The target is a chemotaxis protein histidine kinase from Paracoccaceae, or possibly one domain of it. Its binding site is helical, with hydrophobic side chains lying among several acidic ones.

Target sequence: MMDWDRIEELRSEVGQEDFLEVVELFLAEVDEVVERLTANANPENYEAEFHFLKGSALNLGLAEFARACSEAEKLAASGKAETICVADPILIYADSKSALLGFLETGAAA

Starting nanobody (VHH): QVQLVESGGGLVQAGGSLRLSCAASERIPDTNPMGWFRQAPGKEREFVAAIALFGKRTDYADSVKGRFTISRDNNKNTISLQMNSLKPEDTAVYYCAASRRVFYGTKPEDYDHWGQGTQVTVSS

Folding the sequences together gives this model.
């Protein structure tokens, strides 16, 4: 689930000319963390990593991804990091990113 | 190495105002957060305010909303914190911070560069 109102709010906040750059910078930072979670997950880092992912997701309007990251962050903070299945937020991110990239392609053409 | 230098601290009576400034020795990208934290004696360093996304995104700790205003000047290497309606509980060392990432966080661990701090003392 995407928060398209938030995405349009971000566009309005930074302006059309800067919007693409801002979104791409956020995505590059999120991609790096998601790739690390995919390839070399370390539960000791989950609280910090999911805190970061949650904040970035909220800024980009990735509402379902933000919810999944918030839930994972809470589990890690309560000492239950080993119970977190990172595959779930990773799949949610992939779907959310695809939707956002589709939006960007339409917006860039306009 | 980015160096951050704070200025503008001092002693002020309750209800008064101060303006803090922070200058960076190198350009911090306008997209990346710069902000202020503070630390009172016996307490942990806490978030005060941040500005990011070309100056278009600002956030404040609840305790300072409506009283403090963060801004970034035309040179974009300097941020300021206008502090109005100061209270004794605002007494602290104020630290400037900057991030190498666009990620917008409120924890000290989210920031990469720190100033040495400037003392603000608010008397009754």

All structures and binding effects here are model predictions, and experiments might show otherwise. Residues are numbered sequentially along each chain, without an antibody numbering scheme. Mutations were always in the binder, and the starting nanobody served as the first running best.

## Design 1

Phe54→Thr changed a CDR2 residue lying against target Asp18 and Val22. Val102→Asp changed a CDR3 residue that touched target Leu25, Phe26 and Glu29, with a backbone hydrogen bond to the last. The result was a large predicted loss. No reliable pose emerged, but a carboxylate would plausibly be unwelcome between hydrophobic groups and a glutamate.

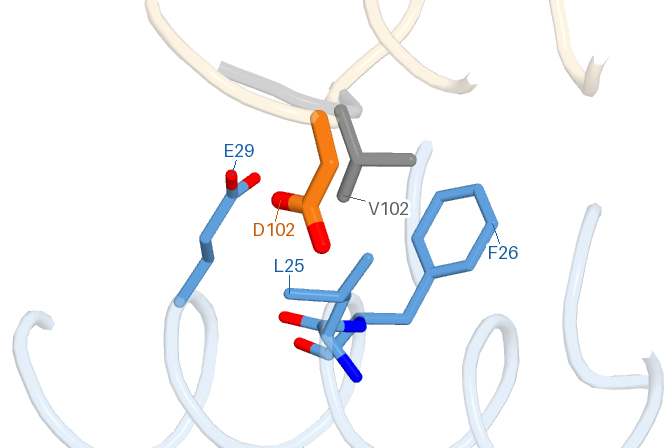
Val102→Asp overlaid on the earlier pose, with the old side chain gray, the new one orange, and target Leu25, Phe26 and Glu29 blue. Only one of the repeated predictions is pictured each time, with dashes for its possible hydrogen bonds; the text follows the consensus of the predictions, so the two can differ.

## Design 2

Val102→Asp was next paired with Arg57→Gly, which removed a CDR2 positive charge near target Arg6. Predicted affinity was far lower, and the binder's placement was uncertain. Any relief of repulsion was probably outweighed by the aspartate or by a looser loop.

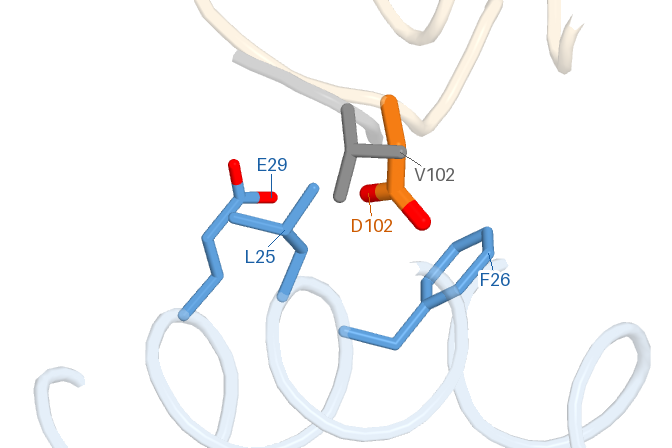
Val102→Asp laid onto the earlier pose beside target Leu25, Phe26 and Glu29.

## Design 3

Arg101→Tyr and Phe103→Leu altered CDR3. The arginine had touched target Glu29 and Phe52, while the phenylalanine met target Phe52 and Gly55 and hydrogen-bonded to Glu29 through its backbone. The predicted effect was negative. Without a dependable pose, the cost could not be assigned to either mutation.

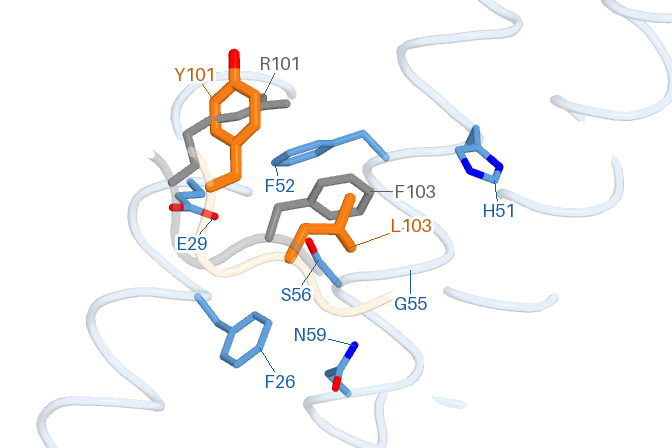
Phe103→Leu and Arg101→Tyr near target Glu29, Phe52 and Gly55.

## Design 4

Phe54→Leu, Arg101→Gln and Phe103→Met changed contacts around target Val22 and Phe52, while Lys107→Arg changed a CDR3 residue against target His51. This design was predicted to bind much more weakly. Its geometry was unresolved, though losing two rings and a charge may have removed too much support.

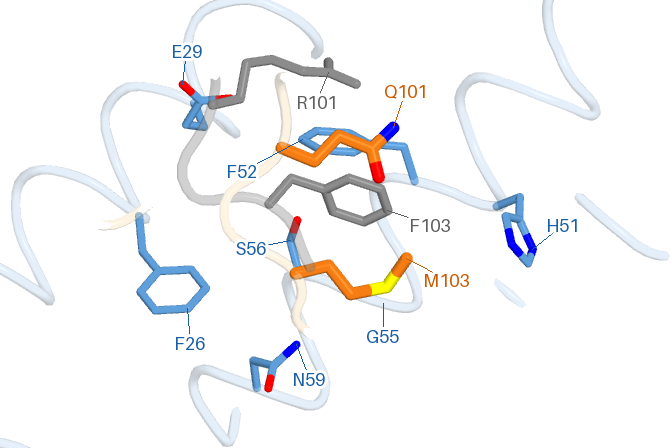
Phe103→Met and Arg101→Gln near target Glu29, His51 and Phe52.

## Design 5

Phe54→Asn and Arg101→Thr put small polar groups where larger ones had reached target Val22 and Phe52, respectively. A large predicted loss followed, with no convincing pose. The shorter side chains may have left both loops poorly packed.

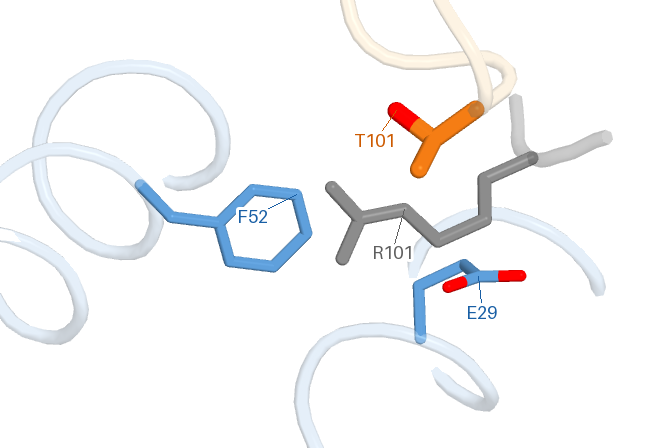
Arg101→Thr beside target Glu29 and Phe52.

## Design 6

Leu53→Val shortened a CDR2 residue touching target Val14, Val22 and Phe26. It came with Arg101→Tyr and Val102→Leu, both beside target Glu29, and Asp110→Asn, at a CDR3 position grazing target His51. Predicted affinity was much lower. The complex was too uncertain to interpret, although the hydrophobic patch may be sensitive to side-chain shape.

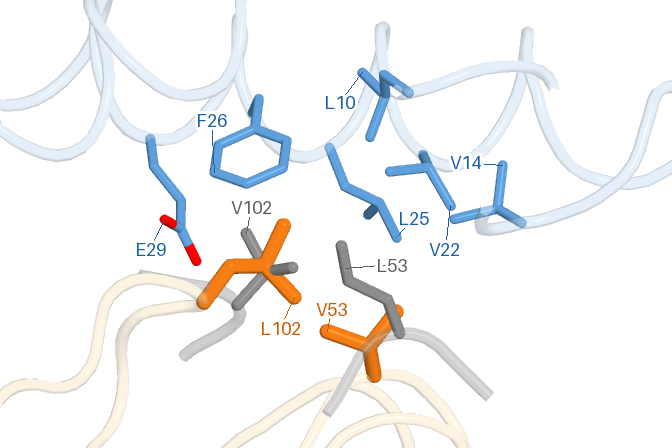
Val102→Leu and Leu53→Val near target Val14, Val22, Leu25 and Phe26.

## Design 7

Leu53→Arg placed a charge at the same hydrophobic patch, and Arg101→Lys changed the contact with target Glu29 and Phe52. Tyr104→Lys and Asp110→Tyr replaced CDR3 residues that only brushed target Asn59 and His51, respectively. The predicted effect was strongly negative. No trustworthy pose was found, but burying the charge of Arg53 was one possible cost.

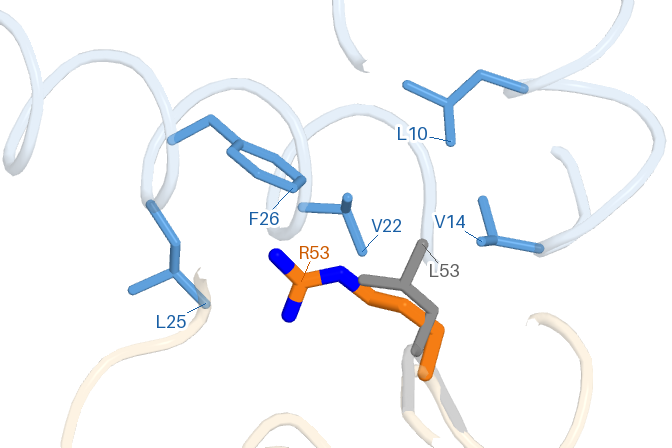
Leu53→Arg overlaid on the earlier pose near target Val14, Val22 and Phe26.

## Design 8

Leu53→Val and Phe103→Ala trimmed side chains resting on target Val22 and Phe52, respectively. The design was predicted to bind far more weakly and could not be placed with confidence. Less buried hydrophobic surface was a likely reason.

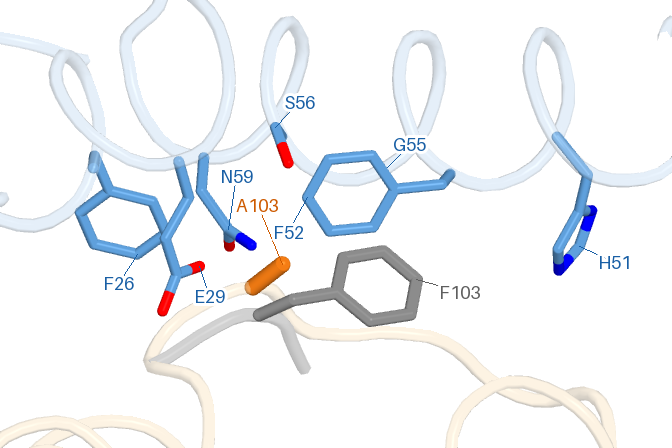
Phe103→Ala near target Phe26, Phe52 and Gly55.

## Design 9

Thr31→Lys lengthened a CDR1 residue touching target Leu25, and Phe54→Ile replaced the ring beside target Asp18 and Val22. The pair brought a large predicted loss, leaving the starting nanobody as the running best. With the pose in doubt, contacts offered no explanation.

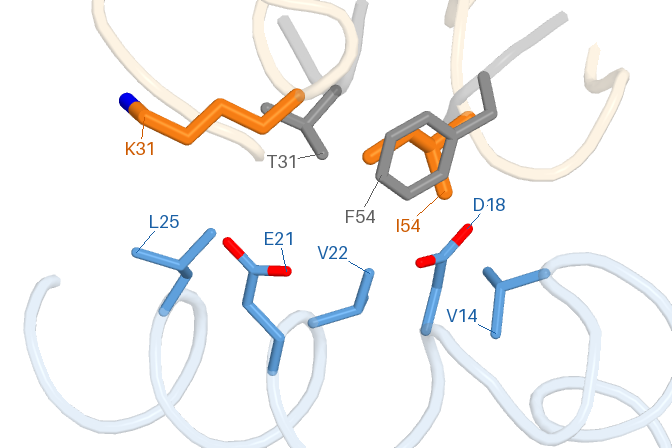
Phe54→Ile and Thr31→Lys near target Asp18, Val22 and Leu25.

## Design 10

Phe54→His put a polar ring beside target Asp18 and Val22, while Lys56→Arg changed a CDR2 residue lying on target Glu13 and Val14. Predicted affinity was higher, and both mutations entered the running best.

His54 kept the target Asp18 contact, gave up Val22 and hydrogen-bonded to Glu21. Arg56 retained the lysine's partners. A ring that can donate a hydrogen bond plausibly suited this acidic stretch, though neither mutation was tested alone.

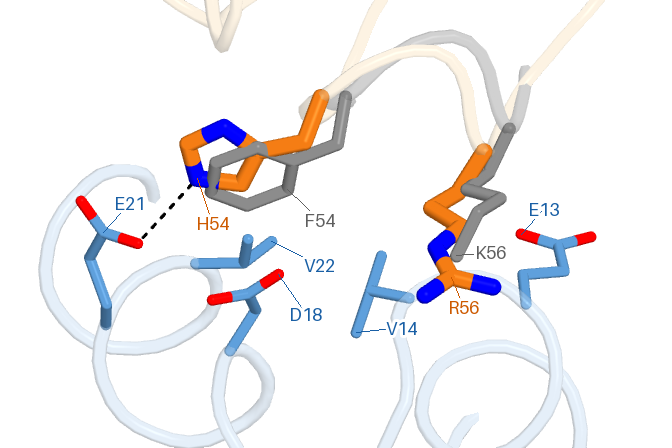
Lys56→Arg and Phe54→His near target Glu13, Val14, Asp18 and Glu21.

## Design 11

Arg56→Lys, beside target Glu13 and Val14, came with Arg57→Leu, Val102→Ser and Phe103→Leu. By now Arg57 made a salt bridge with target Glu13 and a hydrogen bond to Asn59, while the CDR3 pair covered target Leu25, Phe26 and Phe52. The predicted loss was large. No pose was reliable, but removing the arginine's polar bonds and the valine's hydrophobic surface could both have mattered.

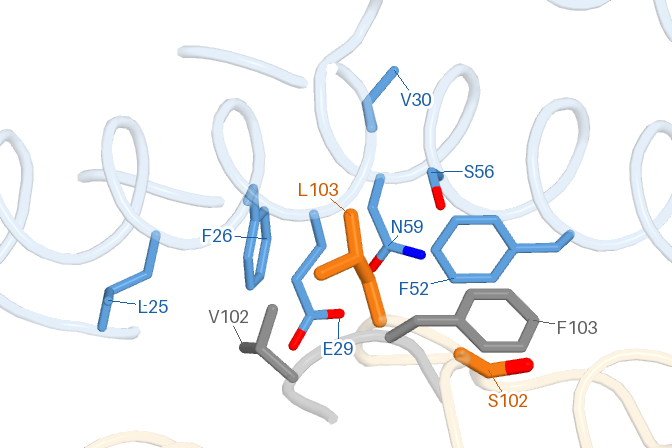
Phe103→Leu and Val102→Ser near target Leu25, Phe26 and Phe52.

## Design 12

Asn32→His changed a CDR1 residue with no stable target contact. Val102→Ile and Phe103→Trp enlarged the side chains on target Phe26 and Phe52, respectively. Lys107→Arg replaced a residue touching target His51 and salt-bridging to Glu73. This design was predicted to bind much more tightly, and all four mutations were carried forward.

His32 hydrogen-bonded to target Glu29, and Arg107 to target His51. Ile102 kept the valine's contacts, while Trp103 spread over target His51, Phe52, Gly55 and Ser56 without the earlier backbone bond. Binder Arg101 traded packing against target Glu29 for a salt bridge with Glu49. Fuller packing and new polar bonds probably shared the credit.

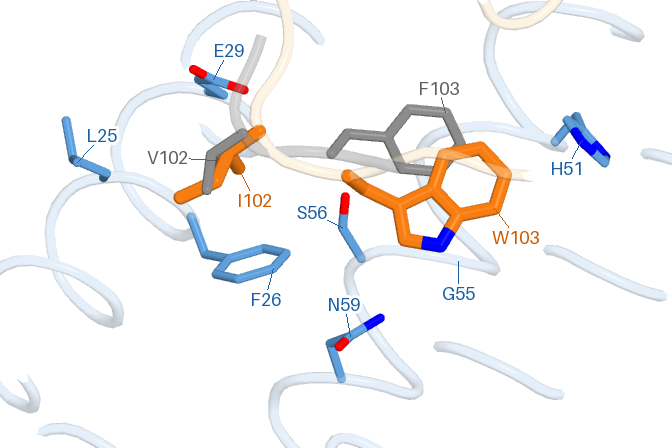
Phe103→Trp and Val102→Ile near target Leu25, Phe26, His51 and Gly55.

## Design 13

Ala52→Ser in CDR2 and Tyr104→Gln in CDR3 changed residues that had no persistent target contact at this stage. A predicted gain made this the running best. Neither new residue engaged the target steadily, and Trp103 lost its contact with target Ser56, so the contacts did not explain the gain.

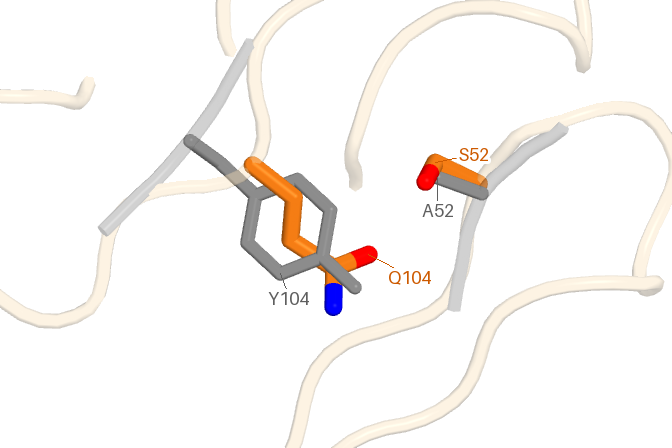
Ala52→Ser and Tyr104→Gln, with no target residue close enough to be drawn.

## Design 14

Arg56→Asn replaced a residue that touched target Val14 and hydrogen-bonded to its backbone. Arg101→Lys changed one that lay on target Phe52, near Arg36, and paired with Glu49. Predicted affinity was far lower.

Asn56 touched target Glu13 and Val14 and bonded to the Glu13 backbone, while Lys101 kept only target Phe52. Binder Arg57 also lost its hold on target Glu13. The disappearance of two salt bridges was a likely cause.

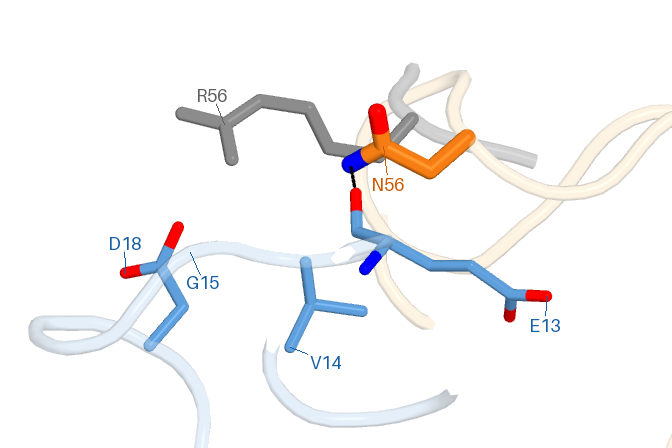
Arg56→Asn near target Glu13, Val14 and Asp18.

## Design 15

His32→Tyr, His54→Phe, Arg56→Val and Arg107→Thr replaced the hydrogen-bond partners of target Glu29, Glu21, Val14 and His51, respectively. The predicted effect was strongly negative. The binding geometry was uncertain, but disturbing four polar bonds across three loops could account for the result.

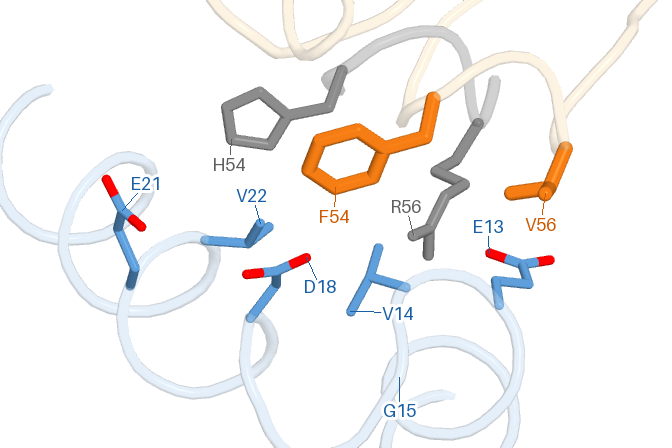
Arg56→Val and His54→Phe near target Val14, Asp18 and Glu21.

## Design 16

Arg101→Phe replaced the partner of target Glu49, and Trp103→Thr replaced the ring over target His51, Phe52 and Gly55. Together they gave a large predicted loss. Phe101 rested on target Glu29 and Phe52, while Thr103 touched target Gly55 and hydrogen-bonded to Ser56. These contacts apparently could not make up for the salt bridge and the broad hydrophobic cover.

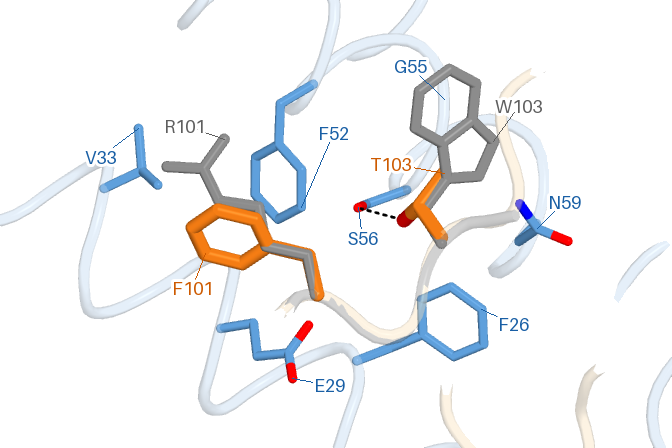
Trp103→Thr and Arg101→Phe near target Glu29, Phe52, Gly55 and Ser56.

## Design 17

Leu53→Ile reshaped the contact with target Val14 and Val22, and Asp110→Ser altered a marginal one with target His51. Arg57→Gly and Arg101→Tyr replaced the partners of target Glu13 and Glu49. The design was predicted to bind far more weakly. It had no well-defined pose, though it too lacked both salt-bridging interactions' arginines, a plausible cost.

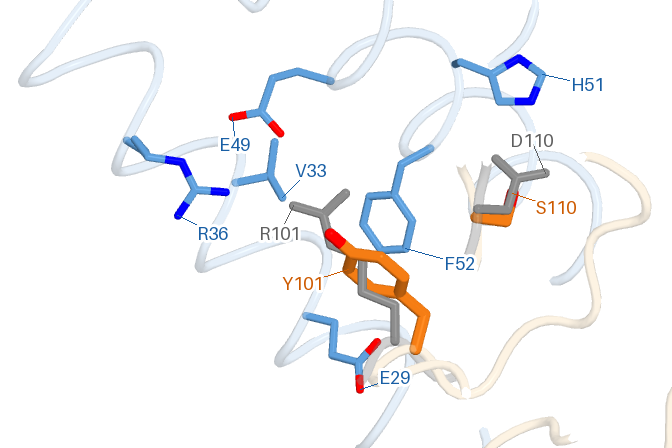
Arg101→Tyr and Asp110→Ser overlaid on the earlier pose near target Glu49, His51 and Phe52.

## Design 18

His54→Gly removed the ring contacting target Asp18 and Glu21, and Arg56→Ala shortened the residue bonded to the target Val14 backbone. Predicted affinity was much lower. Gly54 made no lasting contact, Ala56 merely touched target Glu13 and Val14, and binder Arg57 lost its salt bridge. CDR2 seemed to depend on its polar bonds.

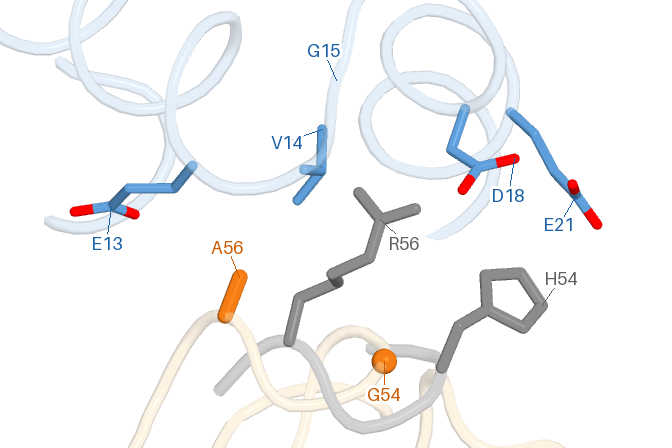
Arg56→Ala and His54→Gly near target Glu13, Val14, Asp18 and Glu21.

## Design 19

Arg56→Lys changed the residue bonded to the target Val14 backbone, and Trp103→Leu replaced the ring on target His51, Phe52 and Gly55. The predicted effect was positive, and both mutations were kept.

Lys56 preserved the backbone bond and added a salt bridge with target Asp18. Leu103 retained target Phe52 and Gly55 and exchanged His51 for Phe26. Either the extra charge pair or the altered hydrophobic fit may have helped. Both residues had also appeared in design 11, suggesting that its predicted loss arose from the accompanying mutations or the different background.

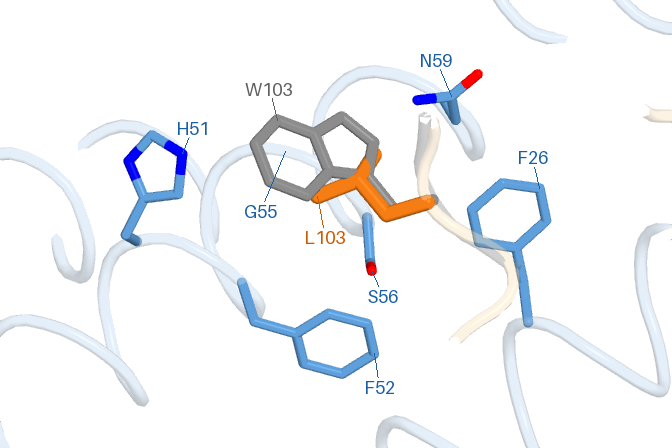
Trp103→Leu near target Phe26, His51, Phe52 and Gly55.

## The overall best and its interface

Design 19 was the overall best, with a confidently modelled interface and far higher predicted affinity than the start. It carried Asn32→His, Ala52→Ser, Phe54→His, Val102→Ile, Phe103→Leu, Tyr104→Gln and Lys107→Arg, with position 56 back at lysine.

Final sequence: QVQLVESGGGLVQAGGSLRLSCAASERIPDTHPMGWFRQAPGKEREFVAAISLHGKRTDYADSVKGRFTISRDNNKNTISLQMNSLKPEDTAVYYCAASRRILQGTRPEDYDHWGQGTQVTVSS

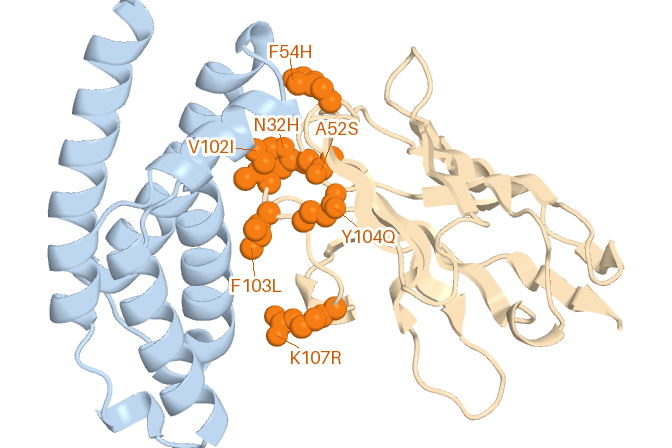
The whole final complex, with the target pale blue, the binder pale orange and the side chains that differ from the start as orange spheres.

Because mutations always came in groups, preferences at single positions remain inferences. The predictions favored a hydrophobic center: binder Leu53 on target Val14 and Val22, a β-branched hydrophobic residue such as Ile102 on target Leu25 and Phe26, and a sizeable nonpolar residue such as Leu103 over target Phe52 and Gly55. Binder Thr31 added packing against target Leu25.

Around that center, they favored hydrogen-bond donors and positive charges. Binder His32, His54 and Arg107 bonded to target Glu29, Glu21 and His51, respectively, while binder Lys56, Arg57 and Arg101 paired with target Asp18, Glu13 and Glu49. Position 56 accepted lysine or arginine, whereas every design replacing Arg57 or Arg101 showed a predicted loss. The predictions argued against putting charged or small polar residues in the center, cutting position 103 down to a small side chain, or stripping polar partners from the acidic rim.